# A minibinder against holo-[acyl-carrier-protein] synthase

Target, from a Deltaproteobacteria bacterium: MKTSNGVCSTGIDIVYIPRLVKYINDEAFLDRLLTDVEREYIFTKKIPYKHLAGRFAAKEAVMKALGTGWDKGIGWRDIEVINTPDGRPAVRLHSKAKDIVQSKNIFLSISYAKDIAVACAVLEGANELSHSNPCL

Starting binder: RRFFSEGMSAREAVDGATDLLLEALSEDVSGGRRISSAEELLRRLRRYARSRNETIRMLARAFLRQFRERGWIDEDDDDQ

Folding the sequences together gives this model.
């Protein structure tokens, strides 16, 4: 019985939500961190800085799963968090981040309690569960 | 409470992982006194870090690494 389904890597991040309060009106910060779609989404929410913290945690978790760093050709906007109609988060990758992932699957979860936002990401080989390593 | 099972997919495991983090890090989420112990959390994470399910194993090891980097646990991780 194989429990290995080609998991390549994981990433997690934990964010103290009040840390983001001072950034909710910082246009330069928001412009560096968020796509226009993401900015529009969080400002529809009753508590925007909570969802800003969620995006921050999610992007950190995904970056860790990609195994690279922010100053290595991948910006915050290259890891875009979108929400399906039922509210579940998903990841859309752009530019170099998309090239790193190729055909692999990435799964994301974001959760909140009081002052904490947490995010977890898993990168999984997708297309060819062949005799070779699916993460190549 | 069970956050992971051996047959979980990667999609299911990420949800279990965020639930575990919230329970461990927030008393308001749990409400129960049995699972807020840092020692119990570490014991469970070390067990999951030996899971036969690769996704669960890697997530648990990522938790332990993150906790060490934040100074929440000792650097003496006896991941035997």
């Amino acid at each position: 019985m194989k429990t290995s389904n080609g998991v390549c890597s994981t990433g997690i991040d934990i964010v103290y939500i009040p840390r983001l309060v001072k950034y909710i009106n910082d246009e330069a910060f928001l412009d560096r961190l968020l796509t226009d779609v993401e900015r529009e989404y969080i400002f529809t929410k009753k508590i925007p800085y909570k969802h800003l913290a969620g995006r921050f945690a999610a992007k950190e978790a995904v970056m860790k799963a990609l195994g690279t760093g922010w100053d290595k050709g991948i910006g915050w906007r290259d890891i875009e968090v979108i929400n399906t109609p039922d509210g579940r988060p998903a990841v859309r990758l752009h530019s170099k981040a998309k090239d790193i992932v190729q055909s692999k699957n990435i799964f994301l979860s974001i959760s909140y309690a009081k002052d904490i936002a947490v995010a977890c990401a898993v990168l999984e080989g997708a297309n060819e569960l062949s005799h070779s390593n699916p993460c190549l | 409470r069970r956050f992971f099972s051996e047959g979980m997919s990667a999609r299911e495991a990420v949800d279990g992982a965020t639930d575990l983090l919230l329970e461990a890090l927030s008393e308001d989420v749990s409400g129960g006194r049995r699972i807020s112990s840092a020692e119990e959390l570490l014991r469970r994470l070390r067990r999951y870090a030996r899971s036969r399910n690769e996704t669960i194993r890697m997530l648990a090891r990522a938790f332990l690494r993150q906790f060490r980097e934040r100074g929440w646990i000792d650097e003496d991780d006896d991941d035997q």

All structures and binding effects here are computed estimates that experiments would have to confirm.

## Helices 1 and 4 along the target's strands

The first design makes D19P/M58L in the binder, and computed binding stays about level. In helix 1, Pro19 only grazes target Ser111, as aspartate did. In helix 4, Leu58 keeps methionine's contact with target Val7 and trades Ser9 for Thr10. The starting binder remains the template, the best design so far.

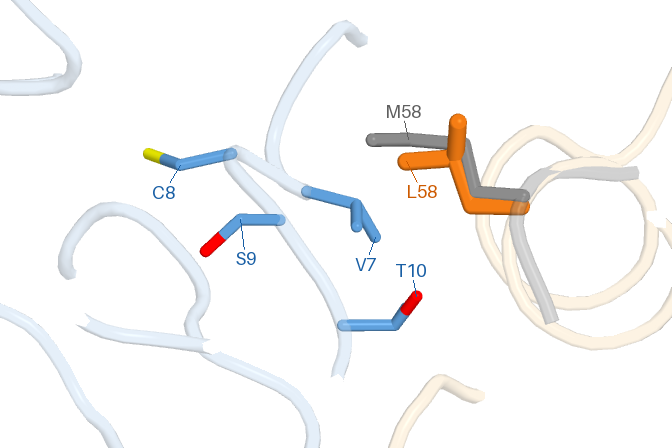
M58L beside target Val7, Cys8, Ser9 and Thr10, with the old side chain gray, the new one orange and target residues blue. Dashes in these pictures mark polar contacts in a single prediction; the text goes by what most predictions agree on, which may be fewer bonds.

With L22F/L59E, computed binding drops sharply. In the template, Leu22 of helix 1 rests on target Ser111, Tyr112, Ala113 and Val118, and Leu59 of helix 4 on Thr10 and Val122. The variant has no reliable placement; extra bulk at 22 or a charge buried at 59 could be responsible.

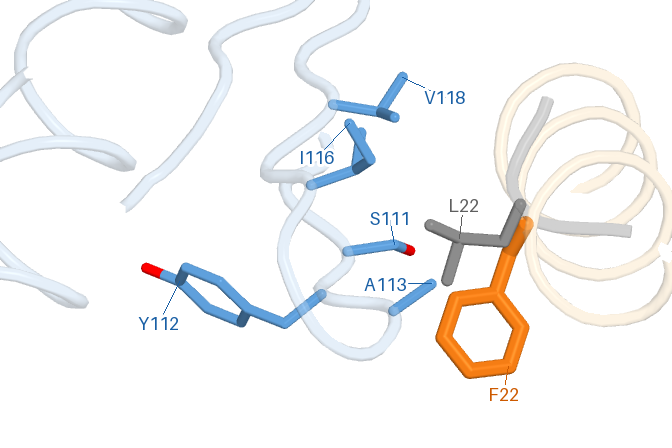
L22F near target Ser111, Tyr112, Ala113, Ile116 and Val118.

E54P/Q66D, both in helix 4, raises computed binding and becomes the template. Pro54 keeps glutamate's contact with target Val7. Asp66 still touches target Ile12 and adds a salt bridge to Lys64, despite the like charge of nearby Asp13. The bridge may help, but so may the uncharged proline.

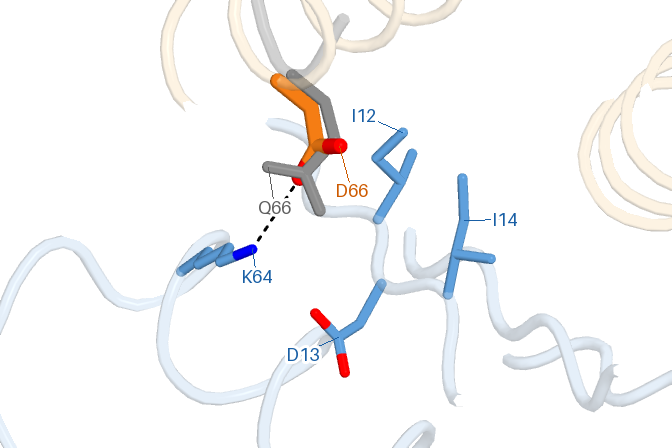
Q66D among target Ile12, Asp13, Ile14 and Lys64.

Computed binding falls steeply for T18D/D66F. Thr18, in helix 1, hydrogen-bonds to target Ser109 and Ser111 while fitting against Val118, Ala119 and Cys120. A carboxylate is probably costly in so enclosed a spot, and Phe66 cannot bridge to Lys64. The model finds no dependable pose.

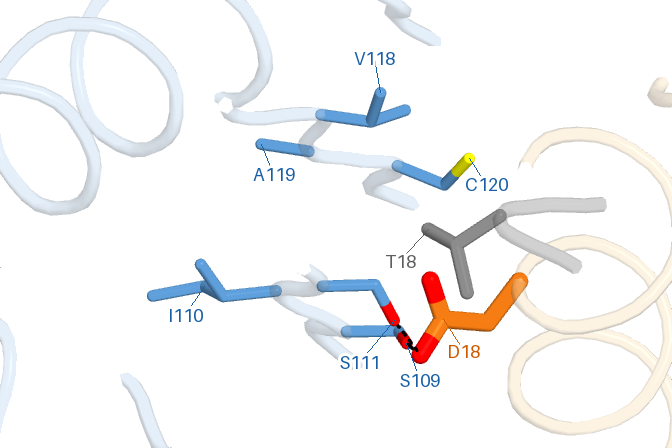
T18D with target Ser109 to Ser111 and Val118 to Cys120.

V14A/M58L leaves computed binding essentially unchanged. Val14, in helix 1, sits against target Phe107, Ser109, Ala121 and Val122, whereas alanine only brushes that patch. Leu58 holds Val7 and Thr10 but gives up Cys8 and Ser9. The contacts do not explain why the lost packing costs so little, and the template stays.

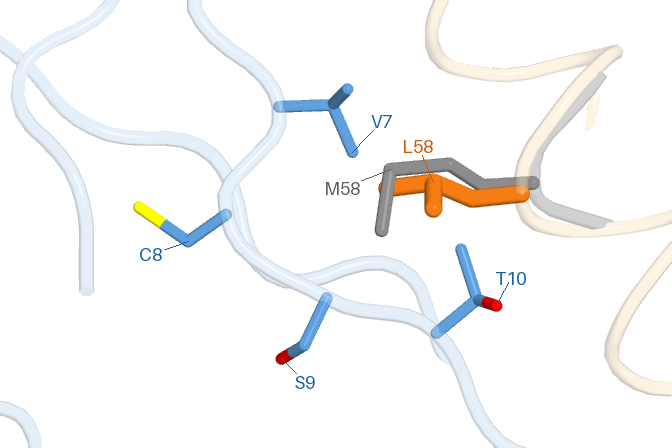
M58L alongside target Val7 to Thr10.

A10L/L59R sends computed binding far down. Ala10, in helix 1, lies against target Phe107, where leucine may be too large. Arginine brings a long, charged chain to Leu59's place on Thr10 and Val122. With no trustworthy pose, both explanations remain guesses.

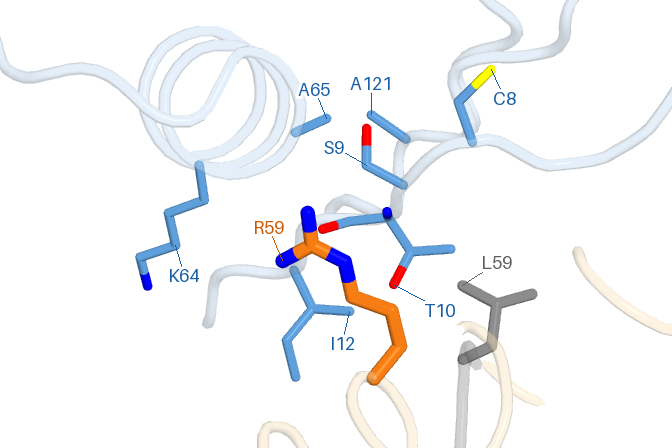
L59R, laid onto the earlier pose, near target Thr10, Ile12, Lys64 and Ala121.

## Around target Thr10, Ile12 and Ser109

For D19P/A62D, computed binding goes up, making this the template. Pro19 again just skims target Ser111. In helix 4, Ala62 hardly reached target Thr10 and Ile12; aspartate hydrogen-bonds to the first and packs against the second. Binder Asp15 and Met58 each lose a hydrogen bond. Asp62's new contacts are the likelier source of the gain, though it is not tested alone.

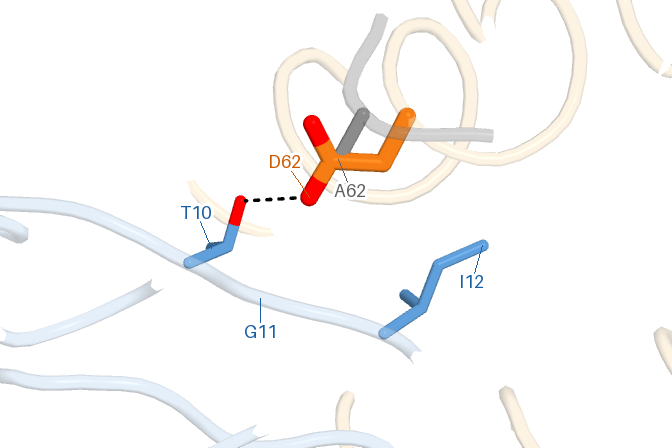
A62D beside target Thr10, Gly11 and Ile12.

R11L/T18G, both in helix 1, lowers computed binding greatly. Leu11 retains arginine's contact with target Phe107 and removes a like charge near Arg88, which ought to be favorable. Gly18, however, loses the hydrogen bonds to Ser109 and Ser111 and most of threonine's packing. That loss, plus glycine's weak helix propensity, probably dominates.

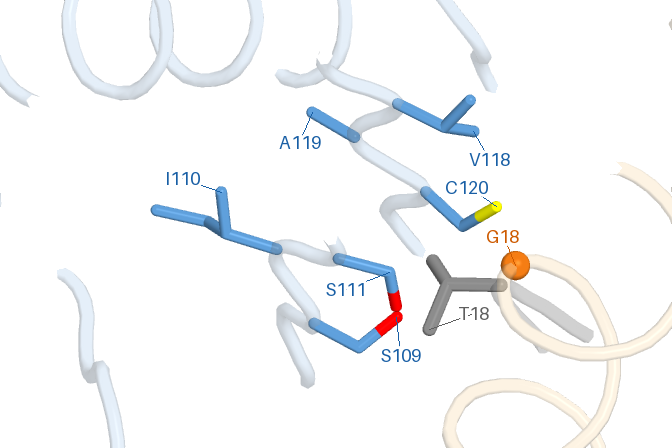
T18G facing target Ser109, Ser111, Val118 and Cys120.

The helix 4 pair F63K/R70W also takes computed binding far down. Phe63 covers target Ile12 and Cys120, a nonpolar patch likely to suit lysine poorly. Tryptophan puts a broad ring where flexible Arg70 met target Ile14. The variant cannot be placed with confidence.

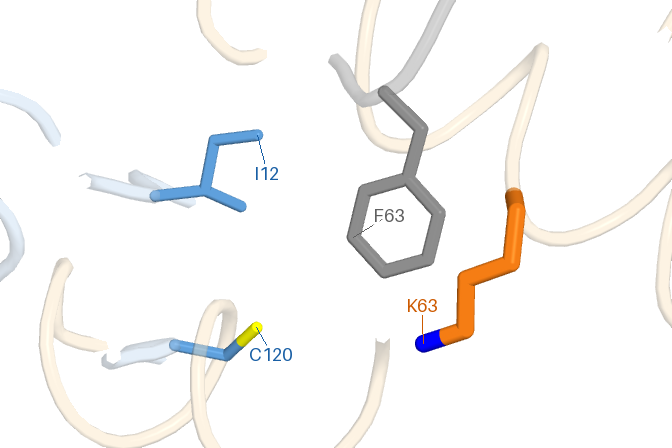
F63K, laid onto the earlier pose, with target Ile12 and Cys120.

Computed binding declines with D15E/D62S. In helix 1, glutamate preserves Asp15's salt bridge to target Arg88. Ser62 still hydrogen-bonds to target Thr10 but no longer packs on Ile12, suggesting that a hydrogen bond alone is not enough there. The longer Glu15 may also contribute.

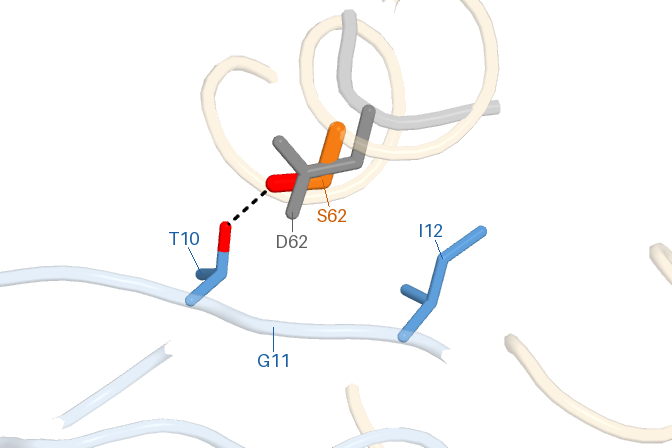
D62S next to target Thr10, Gly11 and Ile12.

## Around target Ile14, Cys120 and Val122

L25Y/T55R brings a large fall in computed binding. Leu25, in helix 1, spans target Ile14 and Ile116; tyrosine keeps only Ile14. In helix 4, Arg55 exchanges threonine's contact with target Val122 for a salt bridge to Glu124. The binder shifts, and its Met58 and Asp66 lose packing, so the larger side chains may disturb the fit more than the bridge repays.

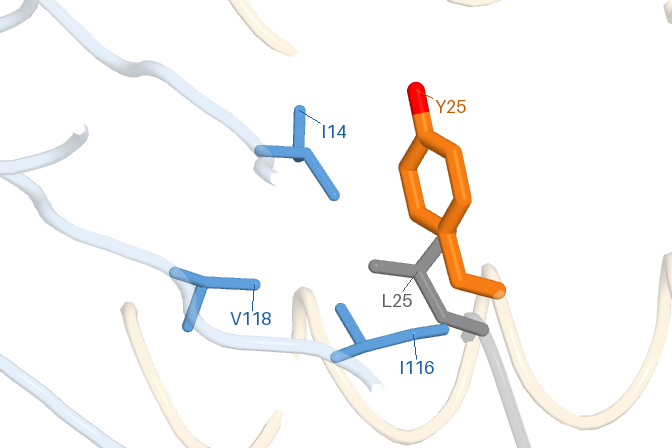
L25Y near target Ile14, Ile116 and Val118.

With V14A/R70A, computed binding is again much lower. Of valine's broad patch on the target, Ala14 keeps only Val122, and Ala70 loses arginine's contact with target Ile14. Since V14A was tolerated in an earlier template, the cause may be the loss of Arg70 or the two truncations together.

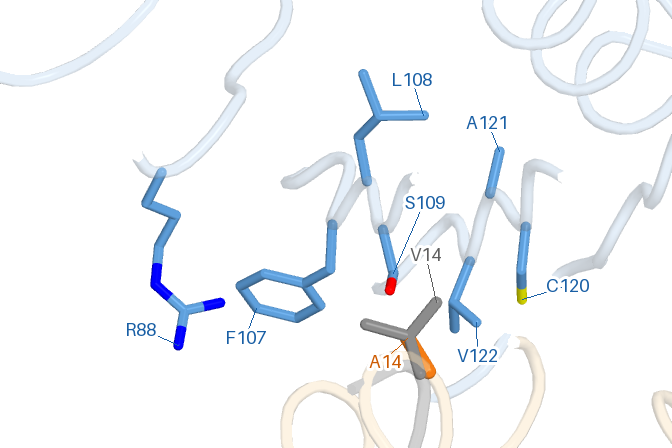
V14A among target Phe107, Ser109, Cys120 and Val122.

T55A/F63M lifts computed binding and is carried forward as the template. Ala55 leaves target Val122 and only grazes Val7 and Thr10, while Met63 keeps Ile12 but drops Cys120. Elsewhere, binder Val14 gains target Leu108 and binder Leu21 gains Ile12, which Asp66 releases. The slimmer helix 4 side chains may let helix 1 settle closer.

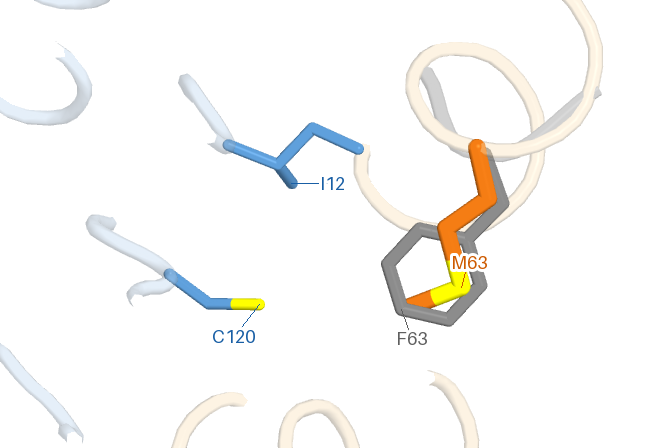
F63M with target Ile12 and Cys120.

Computed binding plunges for T18Y/A55L. Tyrosine is probably too large for Thr18's niche between target Ser109, Ser111 and Cys120, and leucine adds bulk where Ala55 lightly met Val7 and Thr10. No convincing pose emerges to tell these apart.

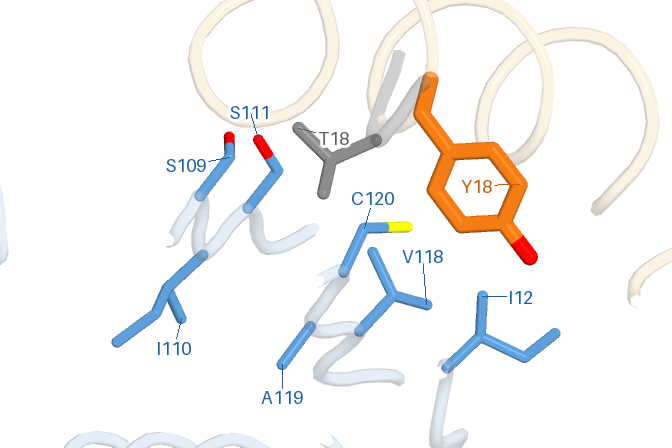
T18Y, laid onto the earlier pose, near target Ser109, Ser111, Val118 and Cys120.

R11Y/A55E likewise drives computed binding far down. Tyrosine replaces Arg11's flexible chain on target Phe107, and glutamate puts a charge near Val7 and Thr10. The pose is unreliable, but leucine, arginine and glutamate at 55 have now all accompanied large losses, hinting at limited room.

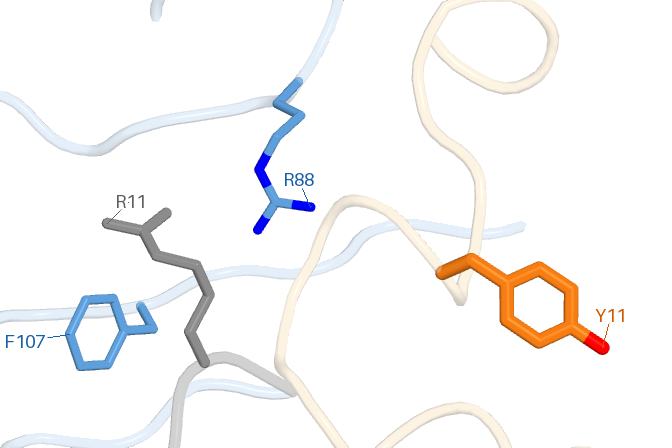
R11Y, laid onto the earlier pose, beside target Arg88 and Phe107.

## The periphery and the Val118 patch

E27I/F67A makes no real difference to computed binding, and the template is kept. Position 27, in helix 2, has no stable target contact as either residue. Ala67, in helix 4, loses only phenylalanine's faint touch on target Ile14. Binder Asp62's hydrogen bond to the backbone of target Gly11 disappears without evident cost.

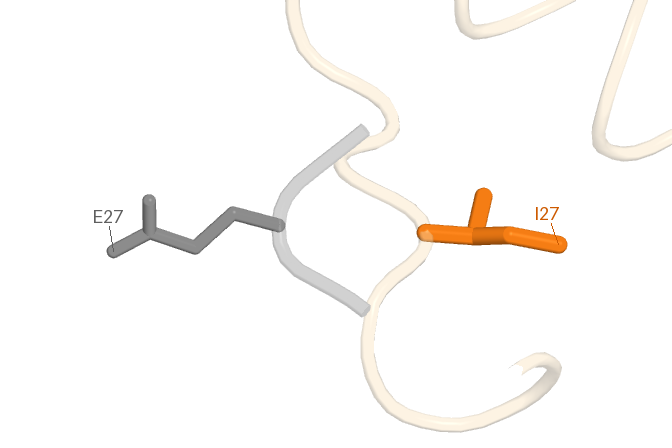
E27I, with the old binder laid onto the new pose and no target residue close enough to draw.

E27F/L59R cuts computed binding heavily, and no credible pose remains. Glu27 had no lasting contact to lose, so suspicion falls on replacing Leu59 against target Thr10 and Val122. Every design with a charge at 59 has fared this way, although each carries a second mutation.

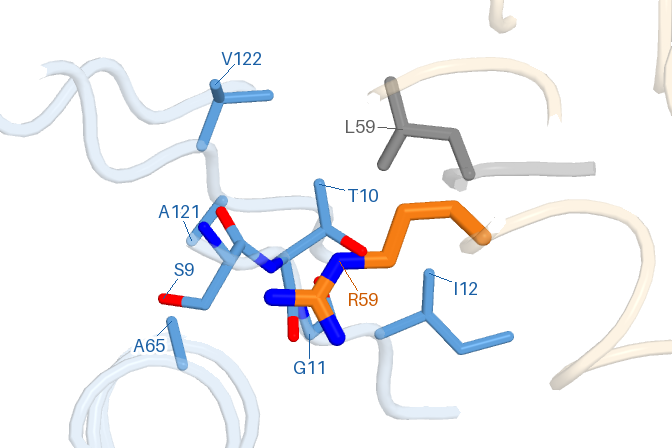
L59R, laid onto the earlier pose, near target Thr10, Ile12, Ala121 and Val122.

Under L22F/M63F, computed binding goes down steeply. Phe22 keeps leucine's partners and adds target Ile116, while Phe63 regains Cys120. Yet binder Leu21 loses target Ile12 and Ile14, and Thr18 loses Ala119 while gaining packing on Ser111. The rings may prop the neighboring side chains off the surface.

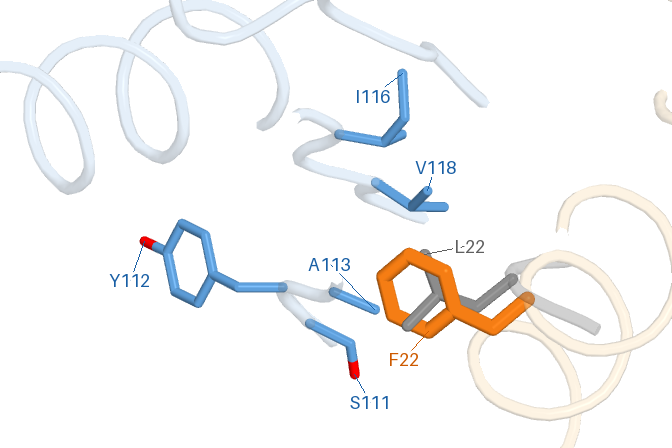
L22F against target Ser111, Tyr112, Ala113, Ile116 and Val118.

Computed binding holds about steady with L21I/P54A, which is not adopted. Ile21, in helix 1, keeps target Ile14 and Val118 but loses Ile12, and Ala54 touches Val7 as proline did. New packing by binder Asp66 on Ile12 and Phe67 on Ile14 may compensate.

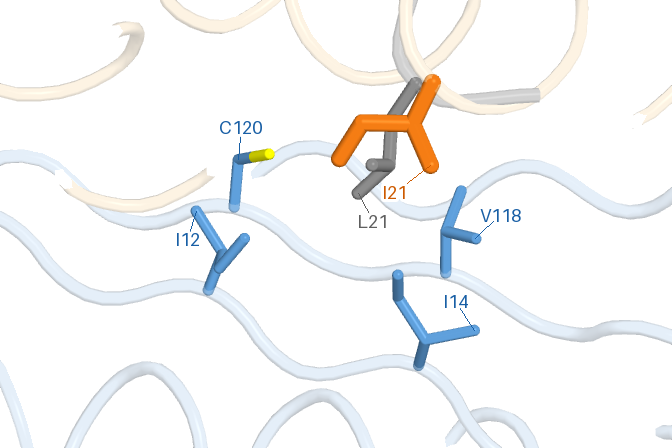
L21I among target Ile12, Ile14, Val118 and Cys120.

## The binding surface as a whole

The best design is the T55A/F63M template, which also carries E54P/Q66D and D19P/A62D. Its computed binding is far above the starting binder's, and its interface is predicted with confidence.

Best binder: RRFFSEGMSAREAVDGATPLLLEALSEDVSGGRRISSAEELLRRLRRYARSRNPAIRMLARDMLRDFRERGWIDEDDDDQ

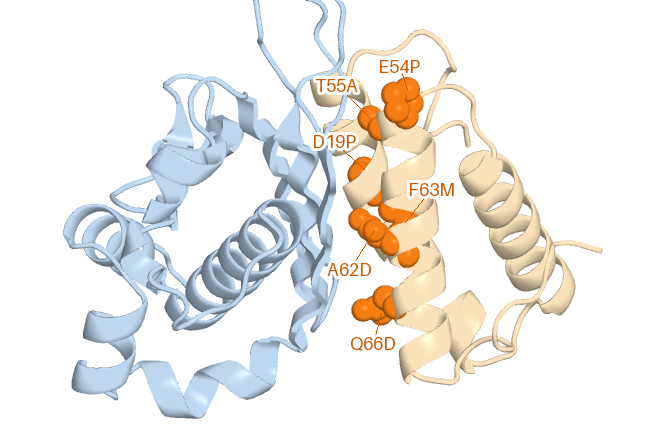
The final complex, with the target pale blue, the binder pale orange and side chains that differ from the start as orange spheres.

Because mutations came in pairs, preferences at single positions are inferences. On binder helix 1, the predictions favor Thr18, small enough to fit and able to hydrogen-bond to target Ser109 and Ser111. Around it they favor aliphatic side chains at 14, 21, 22 and 25, covering the target's strands from Phe107 and Val122 across to Ile14 and Ile116. Ala10 and Arg11 meet target Phe107, and Asp15 pairs with Arg88.

On helix 4, they favor proline or alanine at 54, a small residue at 55, methionine or leucine at 58, Leu59 against target Val122 and flexible Met63 on Ile12. Asp62 supplies both hydrogen bonding and packing at target Thr10 to Ile12. Asp66 and Arg70 are reasonable to keep, while 27 and 67 appear more forgiving.

The predictions argue against charges at 18, 59 and 63, glycine at 18, long side chains at 55, and aromatic rings at 18, 22 and 25. This surface appears to reward a close fit of both helices more than added bulk.